Student: The target is a PaaI family thioesterase from Actinomycetota, or possibly one domain of it, and the binder is a 90-residue minibinder.

Target: MTFWENFLDDAVAGVGTPPPMVTALRLPRIAGWEPGRVWGDWELDKDMFHAGGSVFGGYLAALADSFTGLAMSSVLTDEEFFTTSDLRVAYFRPVTTDLHIVAEVLNRGRRQAHVEATFVDDRDKVACKATATQVILPMSEAQGGSNGEKA

Starting binder: SDDDDEKVEVKVKIVDEDDDKGNVLVNVTVRVRAKGGDDDDVEEKVITARIPKSSYKLVKNILQGGYKSEEQAVSKAKRYLEPFERLAKQ

Here is the predicted structure of the unmutated complex.
Amino acid sequence: MTFWENFLDDAVAGVGTPPPMVTALRLPRIAGWEPGRVWGDWELDKDMFHAGGSVFGGYLAALADSFTGLAMSSVLTDEEFFTTSDLRVAYFRPVTTDLHIVAEVLNRGRRQAHVEATFVDDRDKVACKATATQVILPMSEAQGGSNGEKA
Amino acid sequence: SDDDDEKVEVKVKIVDEDDDKGNVLVNVTVRVRAKGGDDDDVEEKVITARIPKSSYKLVKNILQGGYKSEEQAVSKAKRYLEPFERLAKQ
Repeated sequence: MTFWENFLDDAVAGVGTPPPMVTALRLPRIAGWEPGRVWGDWELDKDMFHAGGSVFGGYLAALADSFTGLAMSSVLTDEEFFTTSDLRVAYFRPVTTDLHIVAEVLNRGRRQAHVEATFVDDRDKVACKATATQVILPMSEAQGGSNGEKA
Repeated sequence: SDDDDEKVEVKVKIVDEDDDKGNVLVNVTVRVRAKGGDDDDVEEKVITARIPKSSYKLVKNILQGGYKSEEQAVSKAKRYLEPFERLAKQ
């Protein structure tokens, strides 16, 4: 079992203390994963509303960053890690319900991957979509690379 | 209100550096405070591994923290150290 497979299994099972950002942002555990795909549910948390009465778009971006990074992890070897170079979120509808979130690797090349997250509300409508461009690096550069990778 | 709970914590520290190969020697310390025990009832288990220096922060961030049991903590430490020990041998 690879480092990344262990990491994803532990994320599903809730093994150990989560990274501080998971606690600080109240990020959900993923419900499951397979190579190229992760999914989970986010229960509505009204603390994340902006003044207009729906989920703050910046919070949806944090969920997207988390889910796309976990999906990217599912296609890495022990010799690889990644850094996210771009995250784009398109907001289609206000979010006022629980969400089902699926992240999928659309394409993995040698040096880059493209990952998409889709957020579906409790009316089965796509509320937003995100895309991430992720740069694949040797694991030997994990401490010397860009910050901000899943932390 | 949780005085009866067993407390399991993991700390990761560099204990030696090997500049010739870019590796570090790390101790993964699993500390267990027994339920209802005094502060003197702390048990420690130390797992030592040689890993690439570049991997130290990642390994520390993943392993450090609280656990539900000593078995869970030891199992996770061994699973995550093994691939980096392989990389250090290259």

Where do they meet?

Tutor: Two binder helices and their connecting loop cover the target's Phe3, Asn6, Phe7 and Asp10, its loop from Val15 to Thr17, and patches around Asp78 and Met139. All structures and binding effects here are computed estimates, which only experiments could confirm.

Student: What does K53F do?

Tutor: Lys53, in the binder's first helix, has no lasting contact with the target. Predicted binding is essentially unchanged. The phenylalanine finds no partner either, so its ring probably adds nothing to the interface.

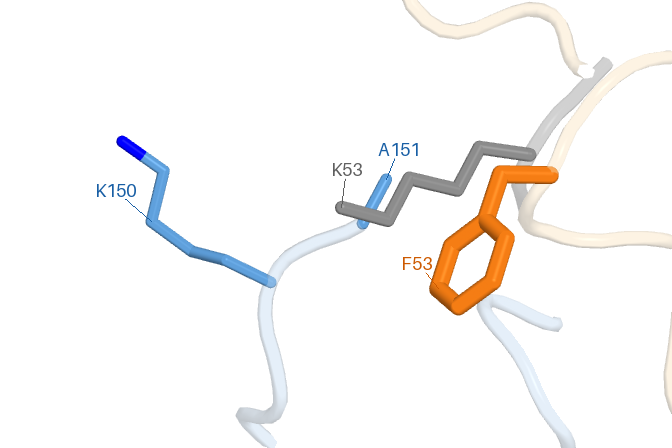
K53F near target Lys150 and Ala151, with the old side chain gray, the new one orange and target residues blue. These views use one predicted model apiece and draw its polar contacts as dashes; only those that persist from model to model count as bonds in the text.

Student: And Y56E+L58R+Q72L+R79A?

Tutor: Binder Tyr56 is off the interface, Leu58 rests on target Met139, Gln72 meets Val15, and Arg79 hydrogen-bonds to Asn6 and forms a salt bridge with Asp10. The modelled interaction gets far weaker, and the binder cannot be placed reliably. Putting charge against greasy Met139 and removing the salt bridge are plausible causes, though neither is tested alone.

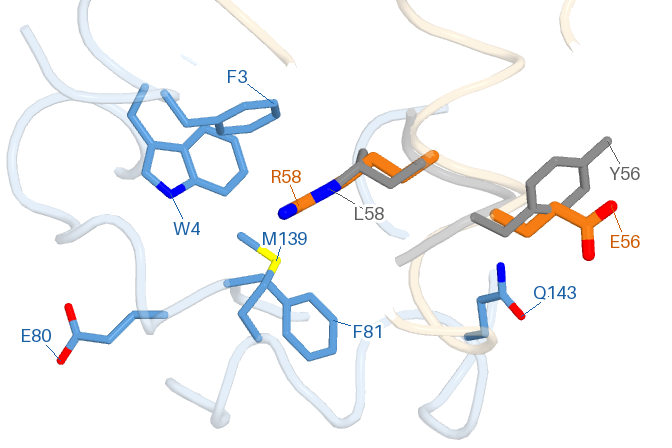
L58R and Y56E laid onto the earlier pose, near target Phe3, Trp4 and Met139.

Student: What about K53Q+K57R+Y80P?

Tutor: Binder Lys53 is free and Lys57 touches target Gln143. Tyr80, in the second helix, lies against Phe3, Asn6, Phe7 and Asp10, hydrogen-bonding to Asp10 and the backbone. This mutant is predicted to bind far more weakly, again without a trustworthy pose. Proline is my main suspect, since it removes both ring and hydroxyl and tends to break helices.

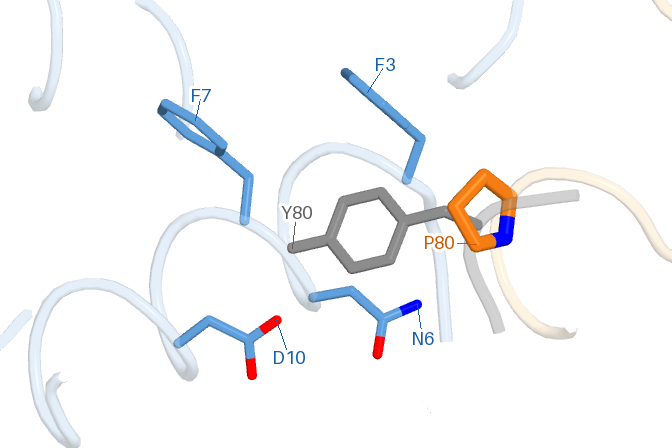
Y80P laid onto the earlier pose, beside target Phe3, Asn6, Phe7 and Asp10.

Student: How does Q64Y fare?

Tutor: Gln64, in the binder's connecting loop, only grazes target Thr17. Predicted binding stays about level. Tyrosine makes no sustained contact, so the starting sequence remains the working design.

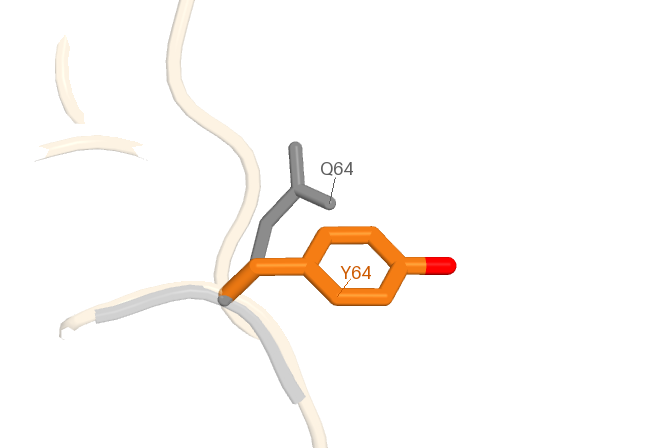
Q64Y, with no target residue close enough to draw.

Student: Then V42A+Q72E+A73G?

Tutor: Of these binder residues, only Gln72 in the second helix engages the target, at Val15. The modelled interaction gets stronger, making this the working design. Glu72 still meets Val15, and Ala42 and Gly73 stay off the interface, so the contacts don't explain the gain.

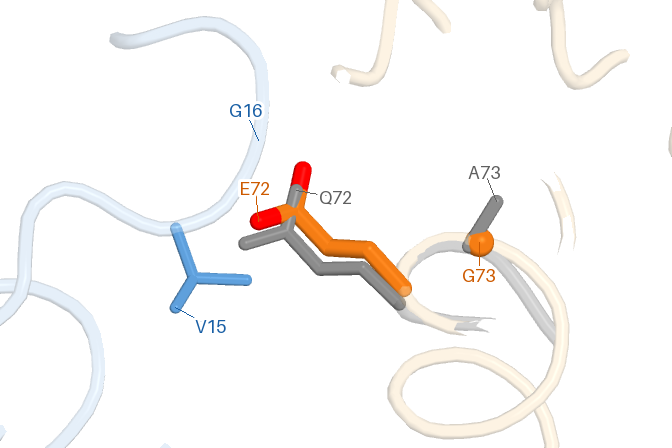
Q72E and A73G near target Val15 and Gly16.

Student: What happens with L58Y+K76R+Q90M?

Tutor: Binder Leu58 sits against target Phe3 and Met139. Lys76 brushes Asp10, Val15 and Gly16, and Gln90 skims target Glu79. Predicted binding is weaker. Tyr58 additionally reaches Trp4, Phe81 and Ala142, and Arg76 gains a salt bridge with Asp10. However, binder Gly66 loses its backbone-to-backbone hydrogen bond with Thr17, and Arg79 no longer nestles against Asn6. Perhaps the bulkier side chains disturb the fit elsewhere.

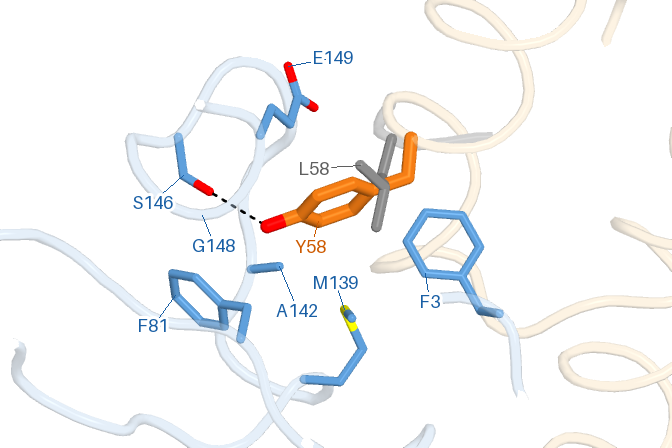
L58Y among target Phe3, Phe81, Met139 and Ala142.

Student: And R86H?

Tutor: Arg86, in the binder's second helix, forms a salt bridge with target Asp78. The modelled interaction hardly changes. Histidine loses the bridge, while other contacts rearrange, including a new one between binder Leu58 and target Trp4. The bridge seems dispensable, but the working design keeps arginine.

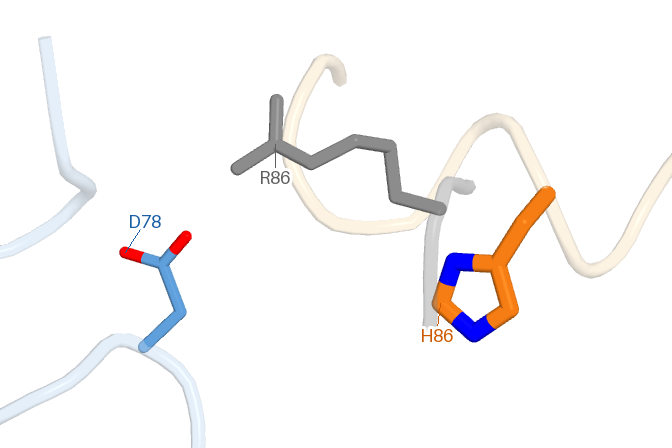
R86H beside target Asp78.

Student: What about Q90N?

Tutor: The binder's terminal Gln90 makes only glancing contact with target Glu79. This mutant is predicted to bind about as tightly, and is not kept. The shorter asparagine loses a touch that probably counts for little.

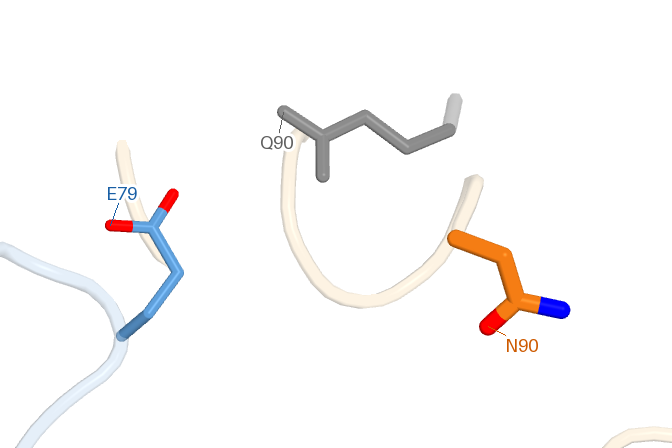
Q90N near target Glu79.

Student: How about I62V+G66S+F84L+A88V?

Tutor: Binder Ile62 lies against target Phe3 and Phe7, Gly66 hydrogen-bonds to Thr17, Phe84 touches Phe3 and Met139, and Ala88 is free. Predicted binding is stronger, and all four enter the working design. Val62 keeps Phe7, Leu84 keeps Phe3, and Ser66 keeps a backbone hydrogen bond to Thr17, while Leu58 gains Trp4. Smaller hydrophobic side chains may let the helices settle better, but no single mutation can take the credit.

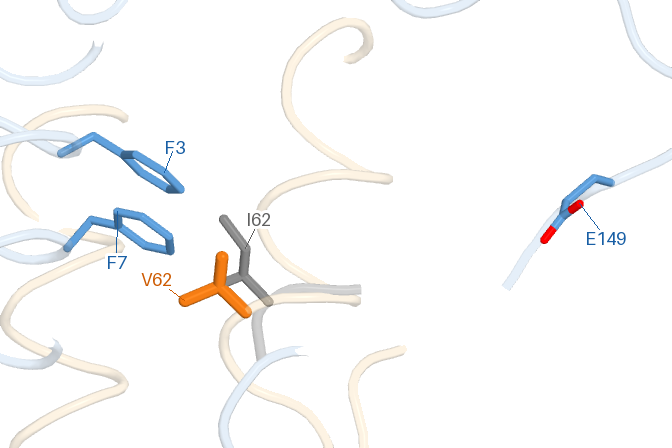
I62V beside target Phe3 and Phe7.

Student: What does I14E+S55I+K57Y+E72D do?

Tutor: Binder Ile14 is in a strand away from the interface. Ser55 and Lys57 lightly touch the target around Gln143, and Glu72 rests on Val15. The modelled interaction gets much weaker. The pose shifts: Ile55 meets Phe3, Trp4 and Met139, but Asp72 leaves Val15, and the binder's loop loses Gly16 and Thr17. The new hydrophobic contact may pull the binder out of position, and Glu14 could also unsettle its fold.

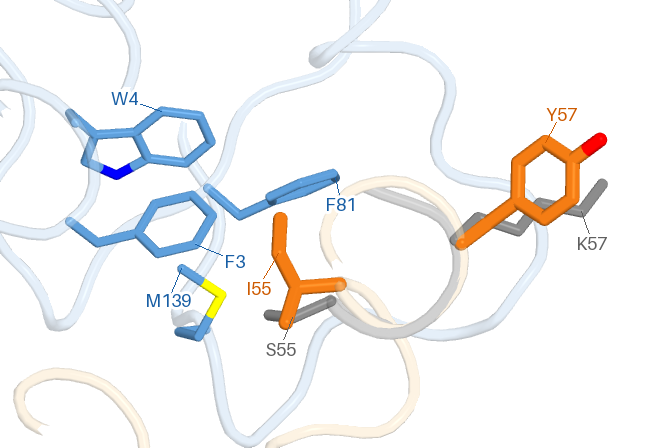
S55I and K57Y, with the old binder laid onto the new pose, near target Phe3, Trp4, Phe81 and Met139.

Student: And L84H?

Tutor: Leu84, in the binder's second helix, leans on target Phe3. This mutant is predicted to bind more weakly. Histidine still touches Phe3, but its polar ring is probably a poorer partner for that nonpolar surface.

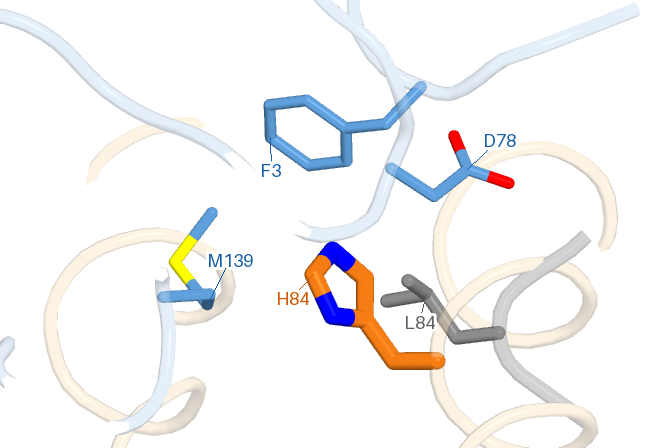
L84H near target Phe3, Asp78 and Met139.

Student: What about V62I?

Tutor: Val62, in the binder's first helix, contacts target Phe7. Predicted binding is about the same, so valine stays. Isoleucine reaches Phe3 too, and binder Leu84 picks up Met139. Either branched side chain seems to suit this aromatic patch, which suggests I62V alone does not account for the earlier gain.

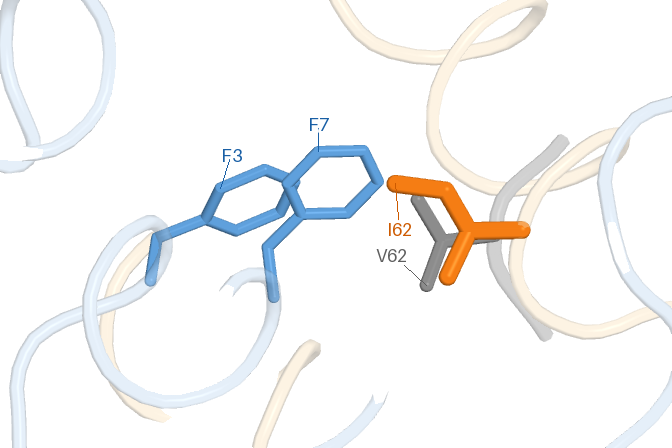
V62I beside target Phe3 and Phe7.

Student: And L84M?

Tutor: The starting point is again binder Leu84 against target Phe3. The modelled interaction gets stronger, and Met84 joins the working design. It keeps Phe3 and also reaches Asp78. Methionine is nonpolar like leucine but longer and more flexible, which probably helps it fill this space.

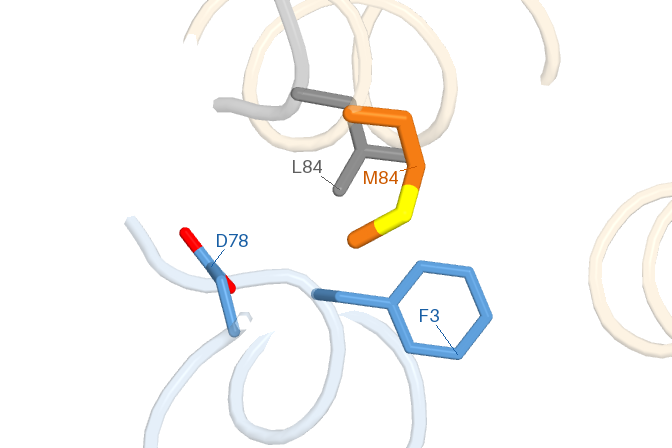
L84M beside target Phe3 and Asp78.

Student: How does S54A+S66I+Y67W fare?

Tutor: Binder Ser54 hydrogen-bonds to the backbone of target Met139 and touches Ser140. In the loop, Ser66 bonds to Thr17 and Tyr67 covers Gly16. Predicted binding is far weaker. Both loop contacts survive and binder Lys76 gains a salt bridge with Asp10, but Ala54 lacks the hydrogen bond and Met84 loses Asp78. The missing hydroxyl or a strained, bulkier loop could be responsible.

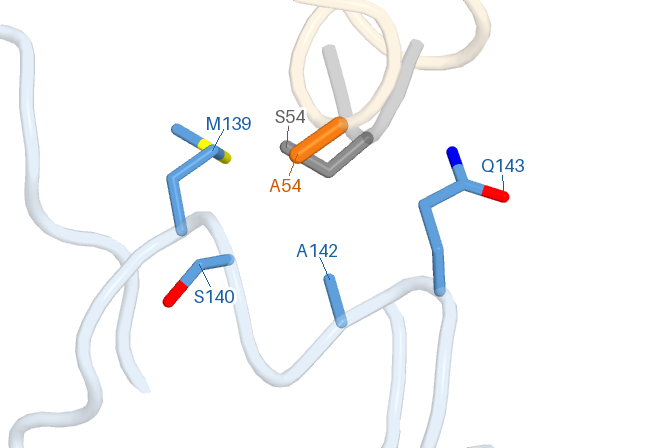
S54A near target Met139, Ser140, Ala142 and Gln143.

Student: What about A42V+V62I+S66G+E72Q?

Tutor: These restore four starting residues. Binder Ala42 is free, Val62 now touches target Phe3 and Phe7, Ser66 bonds to Thr17, and Glu72 meets Val15. The modelled interaction holds roughly steady, and the working design stands. Those contacts persist, and Gly66 regains its backbone-to-backbone bond. The advantage over the start may therefore rest more on the retained Gly73, Met84 and Val88.

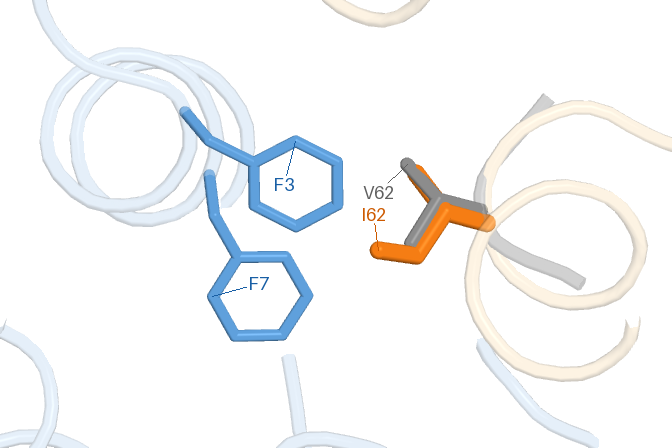
V62I against target Phe3 and Phe7.

Student: And K57T?

Tutor: Lys57, in the binder's first helix, now touches target Gly144. Predicted binding shows no real change, so lysine stays. Threonine makes the same contact, suggesting that neither length nor charge matters much here.

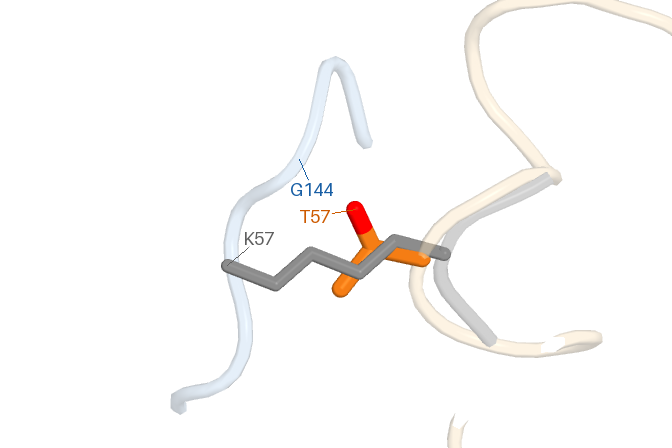
K57T beside target Gly144.

Student: Which design comes out best overall?

Tutor: The one carrying V42A+I62V+G66S+Q72E+A73G+F84M+A88V. It is predicted to bind far more tightly than the start, with a confidently modelled interface.

Its sequence: SDDDDEKVEVKVKIVDEDDDKGNVLVNVTVRVRAKGGDDDDAEEKVITARIPKSSYKLVKNVLQGSYKSEEEGVSKAKRYLEPMERLVKQ

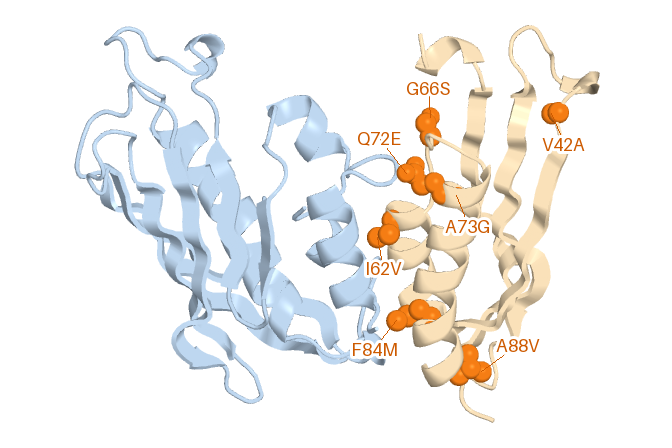
The final complex, with the target pale blue, the binder pale orange and side chains that differ from the start as orange spheres.

Student: So what does this target want from a binder?

Tutor: The predictions favor nonpolar side chains around the target's Phe3, Trp4, Phe7 and Met139: leucine at binder position 58, valine or isoleucine at 62, and methionine at 84, where the single mutations rank it above leucine and leucine above histidine.

They also favor keeping the polar contacts around that patch. Binder Tyr80 and Arg79 engage target Asn6 and Asp10, and Ser54 bonds to the backbone near Met139. In the loop, glycine or serine at 66 bonds to Thr17 and Tyr67 covers Gly16, while glutamate or glutamine at 72 meets Val15. The evidence for these is less direct, because they change only in combinations.

The single changes at binder positions 53, 57, 64, 86 and 90 make little difference. Avoid histidine at 84, and be wary of proline at 80, charge or extra bulk at 58, and stripping the polar groups from 54 or 79. New contacts are not enough, since several mutants that gain some while losing established ones are predicted to bind more weakly.